The target is a thioesterase domain-containing protein: MFIASYISQAETALSNFWRTRPLVDDEPIYIARKASCSLHRPLRYDDLARFSVSVNKIGGKSIGFVVAVETGNELAAEVEILWLAVRGDEHDPAPLPEDTRDWLYKYLA

The starting design is a 79-residue minibinder: HPAFPDAEIRIDRDGTIRIRFSFVVGSVGLLDPLRTIAAYLDRLLAEDPDLARRTITFTVFVEEEDDRRYLYVEIEIRN

In silico complex, binder last:
Amino acid sequence: MFIASYISQAETALSNFWRTRPLVDDEPIYIARKASCSLHRPLRYDDLARFSVSVNKIGGKSIGFVVAVETGNELAAEVEILWLAVRGDEHDPAPLPEDTRDWLYKYLA
Amino acid sequence: HPAFPDAEIRIDRDGTIRIRFSFVVGSVGLLDPLRTIAAYLDRLLAEDPDLARRTITFTVFVEEEDDRRYLYVEIEIRN
């Protein structure tokens, strides 16, 4: 499962990145709204892969991430993930906290 | 394929194959479905090396219609 393994590792990379954000009181819940994976090169089991996270969209209520998967000096795959910030039992869209937004701009590609 | 009963398949003029299908879901995250599609693609590519040479993009997203949540899967296979 080479493709599925890269998606799992990309999820871990995003989770690790997200844990470094500033603490915010009364933070919204984030749900994935759209996710895509682009495969540019054949994946090999024994290739070393580097996973890097960047932000490609900062909306009023949404965050777009890209996890780049590199083997050697070449881009092998990209995983794009779009989050929507929500609140309440109905998951109503909610604005990003100001401190979260300010932090995200530091990583905007 | 029996796992994707209502798949829509289109072939663009440049030979790009586009596959779209959907099914009703609860309020679950998208990464589990994305991994499931990836596992099916891993098996498909092992059986057809010519497909493995192409650029493949697969996208999962949620739409709400008539108080139901639909999970859409789009697969694009470029020449």

The site spans a target helix, from Phe2 to Glu11, and a target strand running from Ile31 to Leu39. The binder lays its first helix across both and pairs its third strand with the target's strand through backbone hydrogen bonds. All structures and outcomes here are model predictions, untested by experiment.

Each round makes replacements in the template, meaning the best design so far, and is judged against it.

## Round 1: F61S

F61S has a predicted outcome of essentially unchanged affinity. Phe61, on the binder's pairing strand, rests against target Lys34, and the much smaller serine still reaches that residue. The aromatic ring seems dispensable, but the template stays as it is.

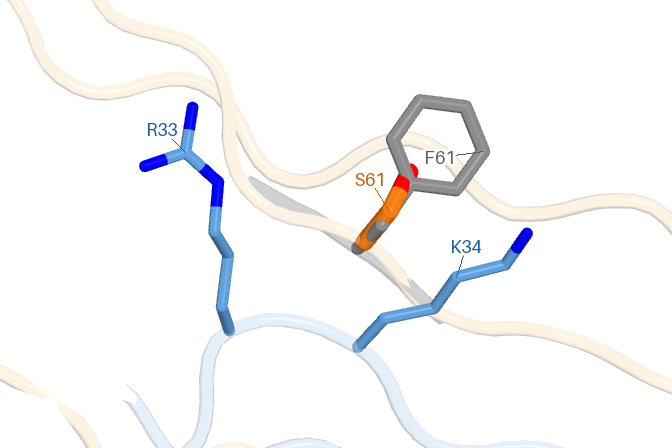
F61S beside target Arg33 and Lys34, with the old side chain gray, the new one orange and target residues blue. These views use one predicted model apiece and draw its polar contacts as dashes; the discussion ignores those that don't recur across predictions.

## Round 2: R35H+F58Y

With R35H+F58Y, predicted target engagement falls. On the binder's helix, His35 trades arginine's salt bridge to target Glu11 for a hydrogen bond. On its strand, Tyr58 keeps phenylalanine's contacts with target Ile3, Ile7 and Cys37 but loses Leu39. Either the lost charge pairing or a hydroxyl among nonpolar neighbors could be responsible.

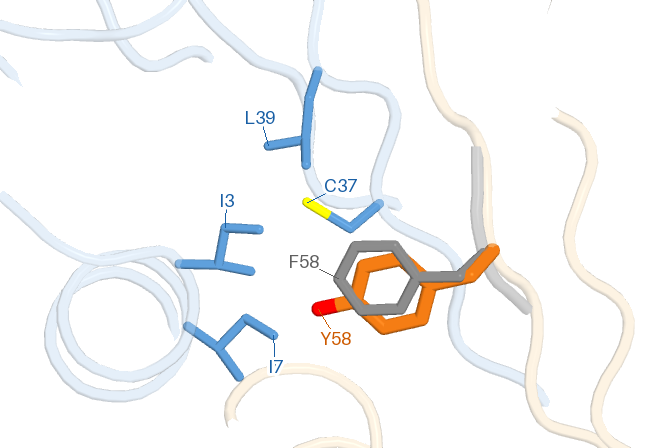
F58Y with target Ile3, Ile7, Cys37 and Leu39.

## Round 3: L41F

L41F is worth a look, because it hardly moves predicted binding. Leucine and phenylalanine both only graze target Ile3 from the binder's helix, so the extra bulk finds little to grip. Leu41 stays.

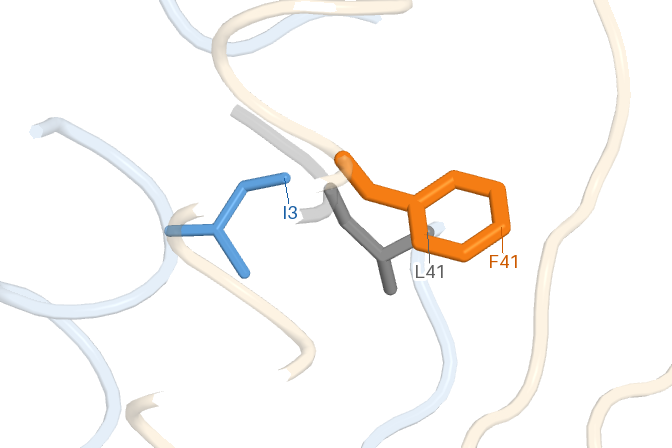
L41F near target Ile3.

## Round 4: F58W

Here's the takeaway for F58W: predicted binding deteriorates sharply. The binder's Phe58 nestles among target Ile3, Ile7, Cys37 and Leu39, whereas tryptophan leaves the model unable to place the binder reliably. The double ring is probably too large for this space.

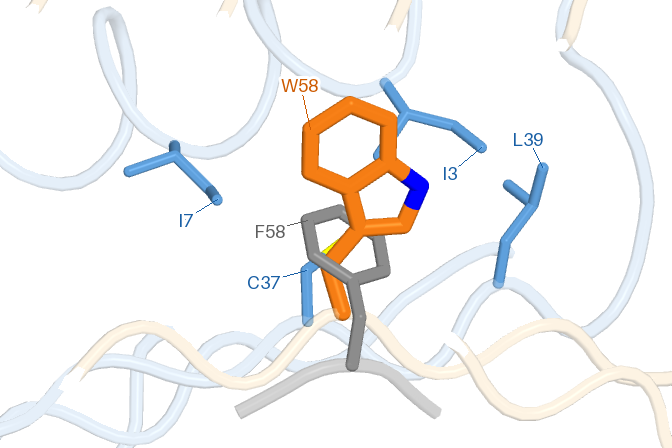
F58W with target Ile3, Ile7, Cys37 and Leu39.

## Round 5: I56P+F58I

For I56P+F58I, the prediction is a loss of affinity. Both binder positions keep their backbone bonds, to target Leu39 and Cys37 respectively, and Pro56 adds packing against Leu39. Ile58, however, gives up the ring's nonpolar contacts. Proline also tends to distort strands, so this pair alone cannot assign the blame.

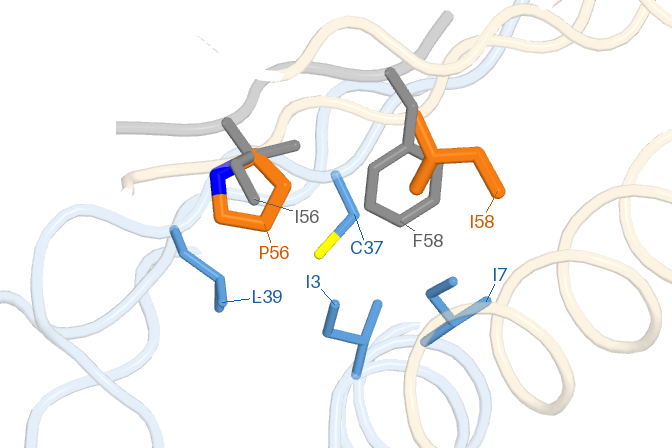
I56P+F58I with target Ile3, Ile7, Cys37 and Leu39.

## Round 6: I56R+T59S

I56R+T59S greatly reduces predicted engagement. In the template, Ile56 pairs with the backbone of target Leu39, and Thr59 lies against target Lys34 and Ser36. The variant has no dependable bound structure. Both replacements remove a beta-branched side chain, a shape that favors strands, which may unsettle the pairing edge.

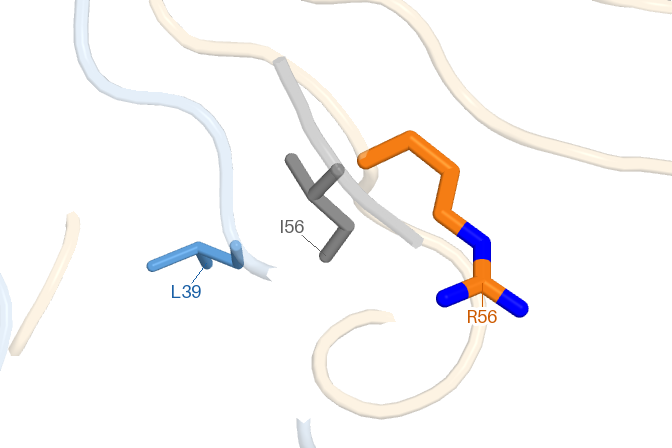
I56R near target Leu39.

## Round 7: L45E

L45E deserves attention, because it impairs predicted binding. Before and after, this position on the binder's helix only brushes target Ile3, so contacts don't explain the loss. One possibility is that a negative charge sits poorly a turn away from the binder's own Asp42.

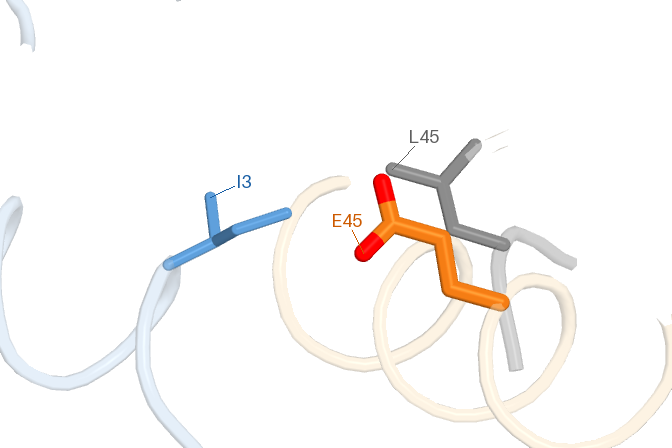
L45E near target Ile3.

## Round 8: L34A+T55S

The takeaway for L34A+T55S is that predicted binding deteriorates. The binder's Leu34 reaches both Ile7 on the target's helix and Ala35 on its strand, while alanine holds no lasting contact. Position 55 is peripheral as either threonine or serine. Lost leucine packing is the likelier cause, though it is not isolated.

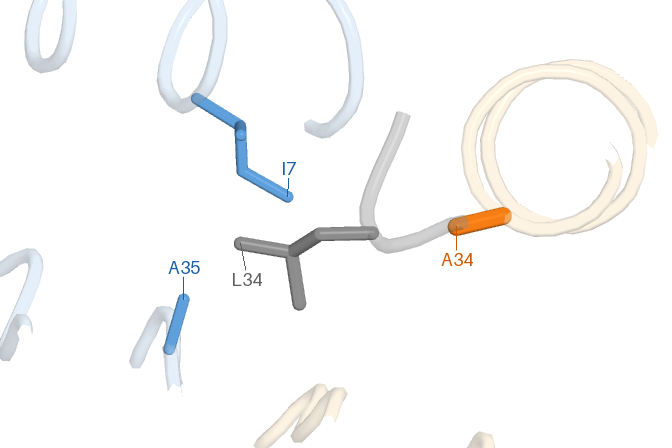
L34A with target Ile7 and Ala35.

## Round 9: L30V

L30V brings a large predicted gain of affinity. At the start of the binder's helix, Leu30 lies against target Ala32, Arg33 and Lys34. Valine keeps all three, adds target Ala35 and forms a backbone hydrogen bond with Ala32. Nearby, binder Val28 now meets target Ile31, and binder Leu31 meets Ala32.

The shorter side chain probably lets this end of the helix settle closer to the target's strand. L30V enters the template.

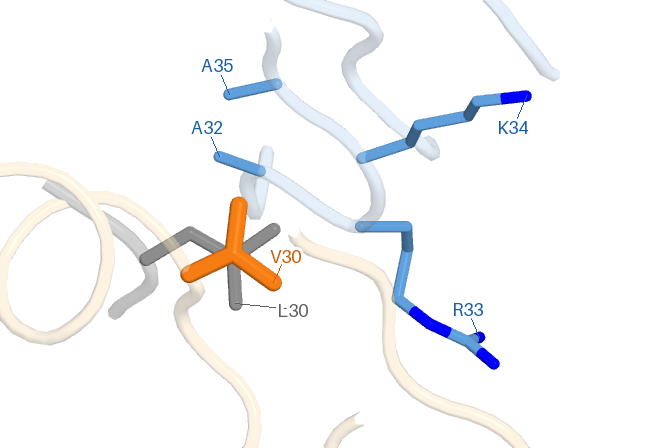
L30V with target Ala32, Arg33, Lys34 and Ala35.

## Round 10: D42I+R54I

Under D42I+R54I, modelled engagement drops far below the template's. The binder's Asp42 hydrogen bonds to the backbone of target Phe2, Ile3 and Ala4, capping the start of that helix, where exposed amides welcome a carboxylate. Isoleucine touches target Ile3, Leu39 and Leu43 but cannot supply these bonds.

Binder loop position 54 stays marginal, while Val30 loses its bond to target Ala32. The missing cap is the likelier culprit.

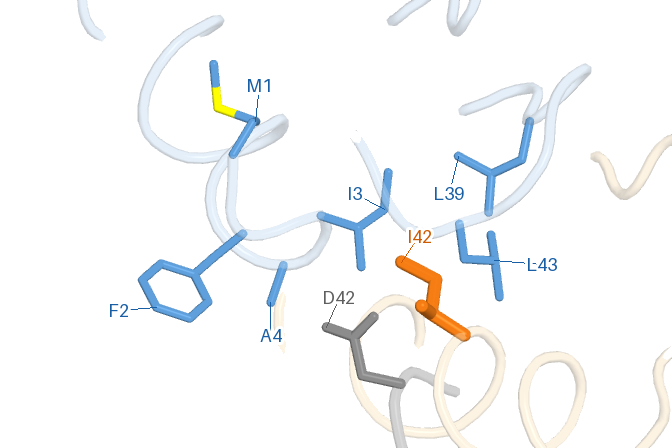
D42I with target Met1 through Ala4, Leu39 and Leu43.

## Round 11: L34I+D42N

L34I+D42N merits a look, because it severely impairs predicted binding. No reliable complex emerges to show the new contacts. Isoleucine branches closer to the backbone than binder Leu34, which may spoil the fit against target Ile7 and Ala35. Asparagine lacks the charge that suits Asp42 to capping the target's helix. Either could matter.

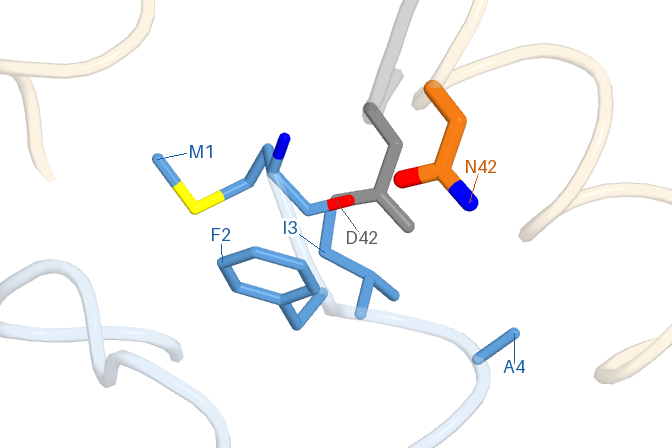
D42N with target Met1, Phe2, Ile3 and Ala4.

## Round 12: T55R+F58I

Here's the takeaway for T55R+F58I: predicted binding improves. Thr55 scarcely reaches the target, but the longer arginine lies against target His40. Ile58 again sheds the ring's packing while keeping its backbone bond to target Cys37. Meanwhile, binder Arg35, Leu41 and Val60 gain contact with target Ser8, Ile3 and Ala35, respectively.

Both replacements are carried forward, with the credit unresolved. The ring at 58 is evidently optional in this setting, which casts more suspicion on the proline in round 5.

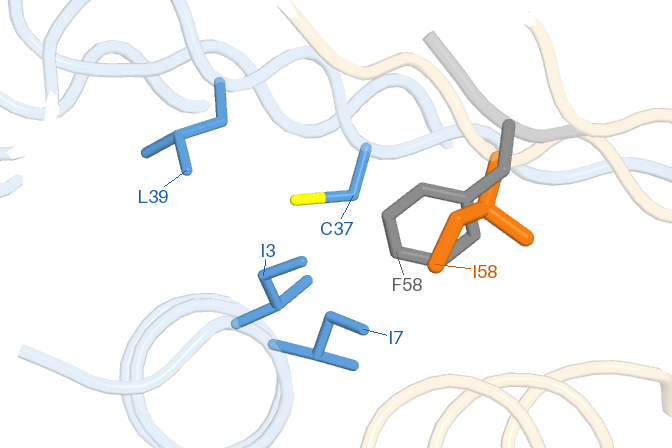
F58I with target Ile3, Ile7, Cys37 and Leu39.

## Round 13: L31Q+L41M

The predicted outcome of L31Q+L41M is a large loss of affinity. The binder's Leu31 touches target Glu11, Ala32 and Ile81, but glutamine retains only Glu11, and neighboring Val30 loses its backbone bond to Ala32. Met41 also slips back from target Ile3. A polar amide probably suits the Ala32 and Ile81 patch poorly, though methionine may contribute.

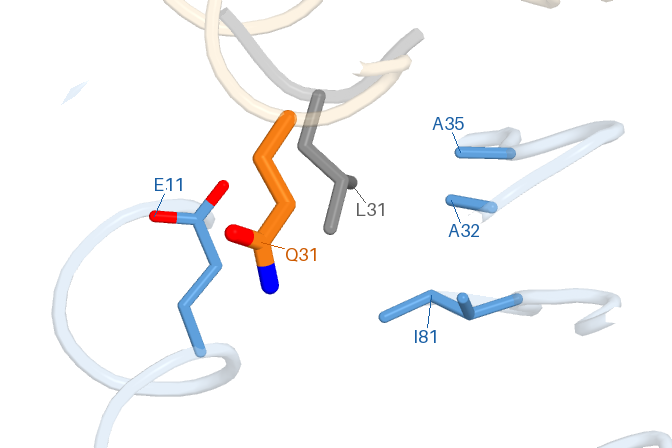
L31Q with target Glu11, Ala32, Ala35 and Ile81.

## Round 14: L45R+I56V

L45R+I56V improves predicted engagement. The binder's Arg45 settles against target Ile3, which leucine only skimmed, and Val56 preserves the backbone bond to target Leu39. Binder Leu34 also picks up target Ser36.

Arginine offers reach and the opposite charge to round 7's glutamate, while valine remains a good strand former. Neither is tested alone, and both join the template.

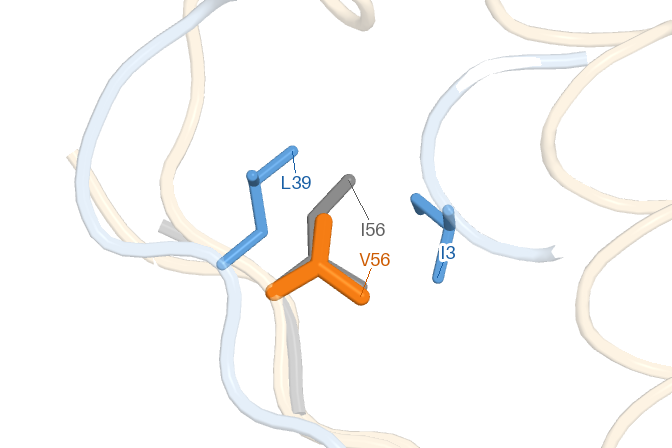
I56V with target Ile3 and Leu39.

## Round 15: L31I+L41I

L31I+L41I is worth examining, because it leaves predicted binding about level. The binder's Ile31 keeps leucine's contacts with target Glu11, Ala32 and Ile81, and position 41 remains at the fringe of target Ile3. Preserving nonpolar character seems sufficient here. The template is unchanged.

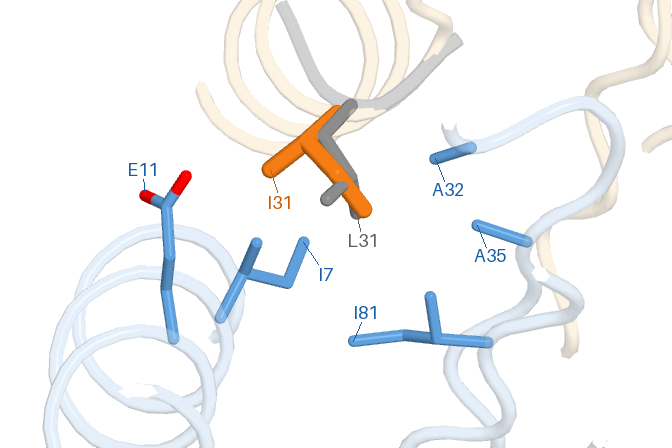
L31I with target Ile7, Glu11, Ala32, Ala35 and Ile81.

## Round 16: A38I+F61W

The upshot of A38I+F61W is that predicted binding deteriorates badly. The binder's Ala38 fits against target Ile3 and Ala4. Isoleucine adds target Ile7 and Cys37, but binder Asp42 and Arg45 lose packing on target Phe2 and Ile3, respectively. Trp61 simply keeps the contact with target Lys34.

Extra bulk at 38 may wedge the helices apart despite the added contacts, although tryptophan cannot be ruled out.

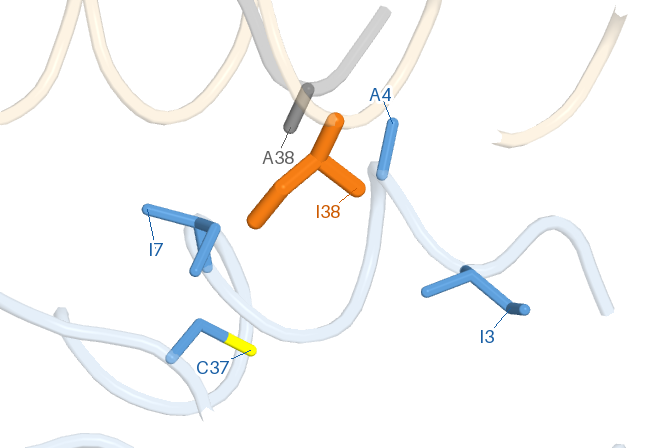
A38I with target Ile3, Ala4, Ile7 and Cys37.

## Round 17: L31M

For L31M, the prediction is no real change in affinity. Methionine covers the same target residues as leucine: Glu11, Ala32 and Ile81. Alongside rounds 13 and 15, this suggests that binder position 31 needs a nonpolar side chain more than an exact shape. Leucine stays.

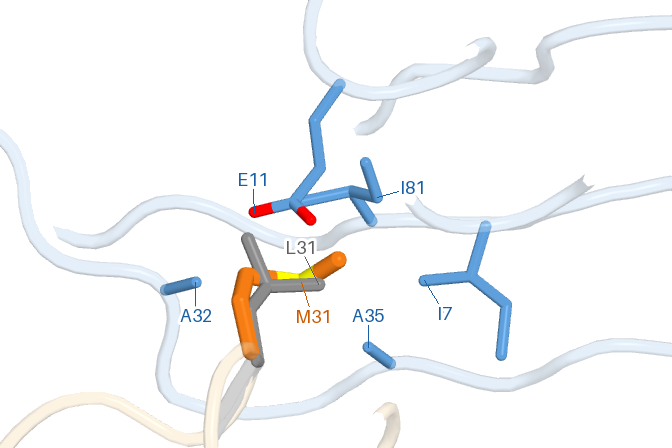
L31M with target Ile7, Glu11, Ala32, Ala35 and Ile81.

## Round 18: T59L

With T59L, predicted engagement is comparable to the template's. Leucine keeps threonine's contact with target Ser36 and extends to target Lys34, to no clear benefit. Beta-branching is apparently not essential at binder position 59, which points more toward Arg56 in round 6. Threonine stays.

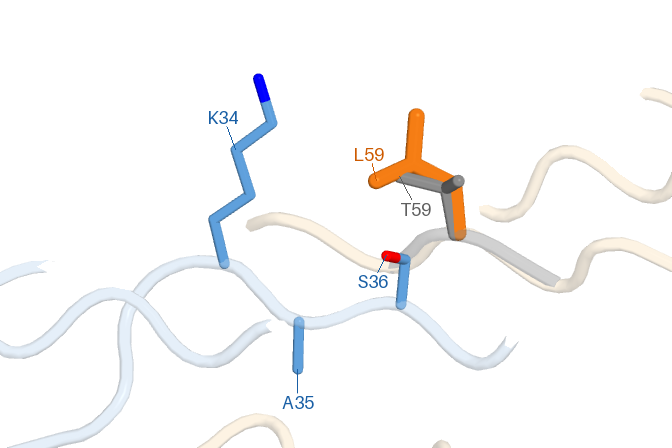
T59L with target Lys34, Ala35 and Ser36.

## Round 19: D42I+V56M

D42I+V56M is worth a look, because it impairs predicted binding. Met56 keeps the backbone bond to target Leu39. Ile42 touches target Ile3 and Leu39 but forfeits aspartate's hydrogen bonds to target Ile3 and Ala4, and binder Val30 again loses its bond to target Ala32.

Every variant lacking Asp42 fares worse in the predictions. That supports the capping explanation, though each also carries a second replacement.

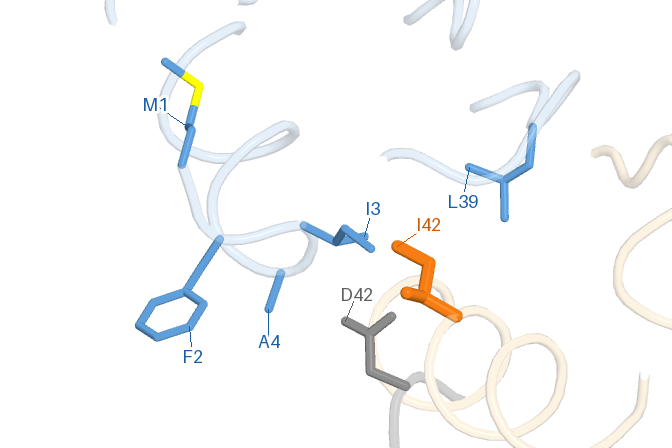
D42I with target Met1 through Ala4 and Leu39.

## The final design

The best design comes from round 14 and carries L30V+L45R+T55R+I56V+F58I. Its modelled interface is confident, and it is predicted to bind far better than the starting design.

Its sequence is: HPAFPDAEIRIDRDGTIRIRFSFVVGSVGVLDPLRTIAAYLDRLRAEDPDLARRRVTITVFVEEEDDRRYLYVEIEIRN

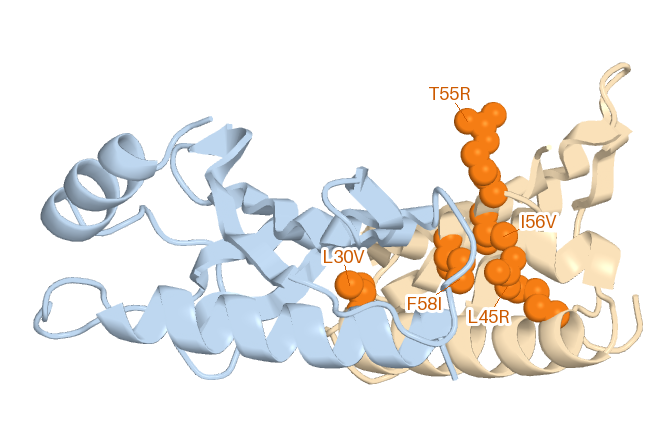
The whole final complex, with the target pale blue, the binder pale orange and side chains that differ from the start as orange spheres.

## What this target wants

The predictions favor a binder strand whose positions 56, 58, 60 and 62 pair with the backbone of target Leu39, Cys37, Ala35 and Arg33. Valine or isoleucine suits 56, and isoleucine or phenylalanine suits 58. Binder Thr57 hydrogen bonds to target Ser38, while 59 and 61 tolerate some variety.

On the binder's helix, the clearest predicted gain is a compact valine at 30, close to target Ala32. The models also favor a nonpolar residue at 31, leucine at 34, a small alanine at 38, Arg35 paired with target Glu11, and Asp42 capping the target's helix. Arginines at 45 and 55 reach target Ile3 and His40, and each arrives in a favorable pair.

The predictions argue most directly against tryptophan at 58 and glutamate at 45. Paired replacements also caution against proline or arginine at 56, a polar residue at 31, shrinking Leu34, enlarging Ala38, and giving up the carboxylate of Asp42.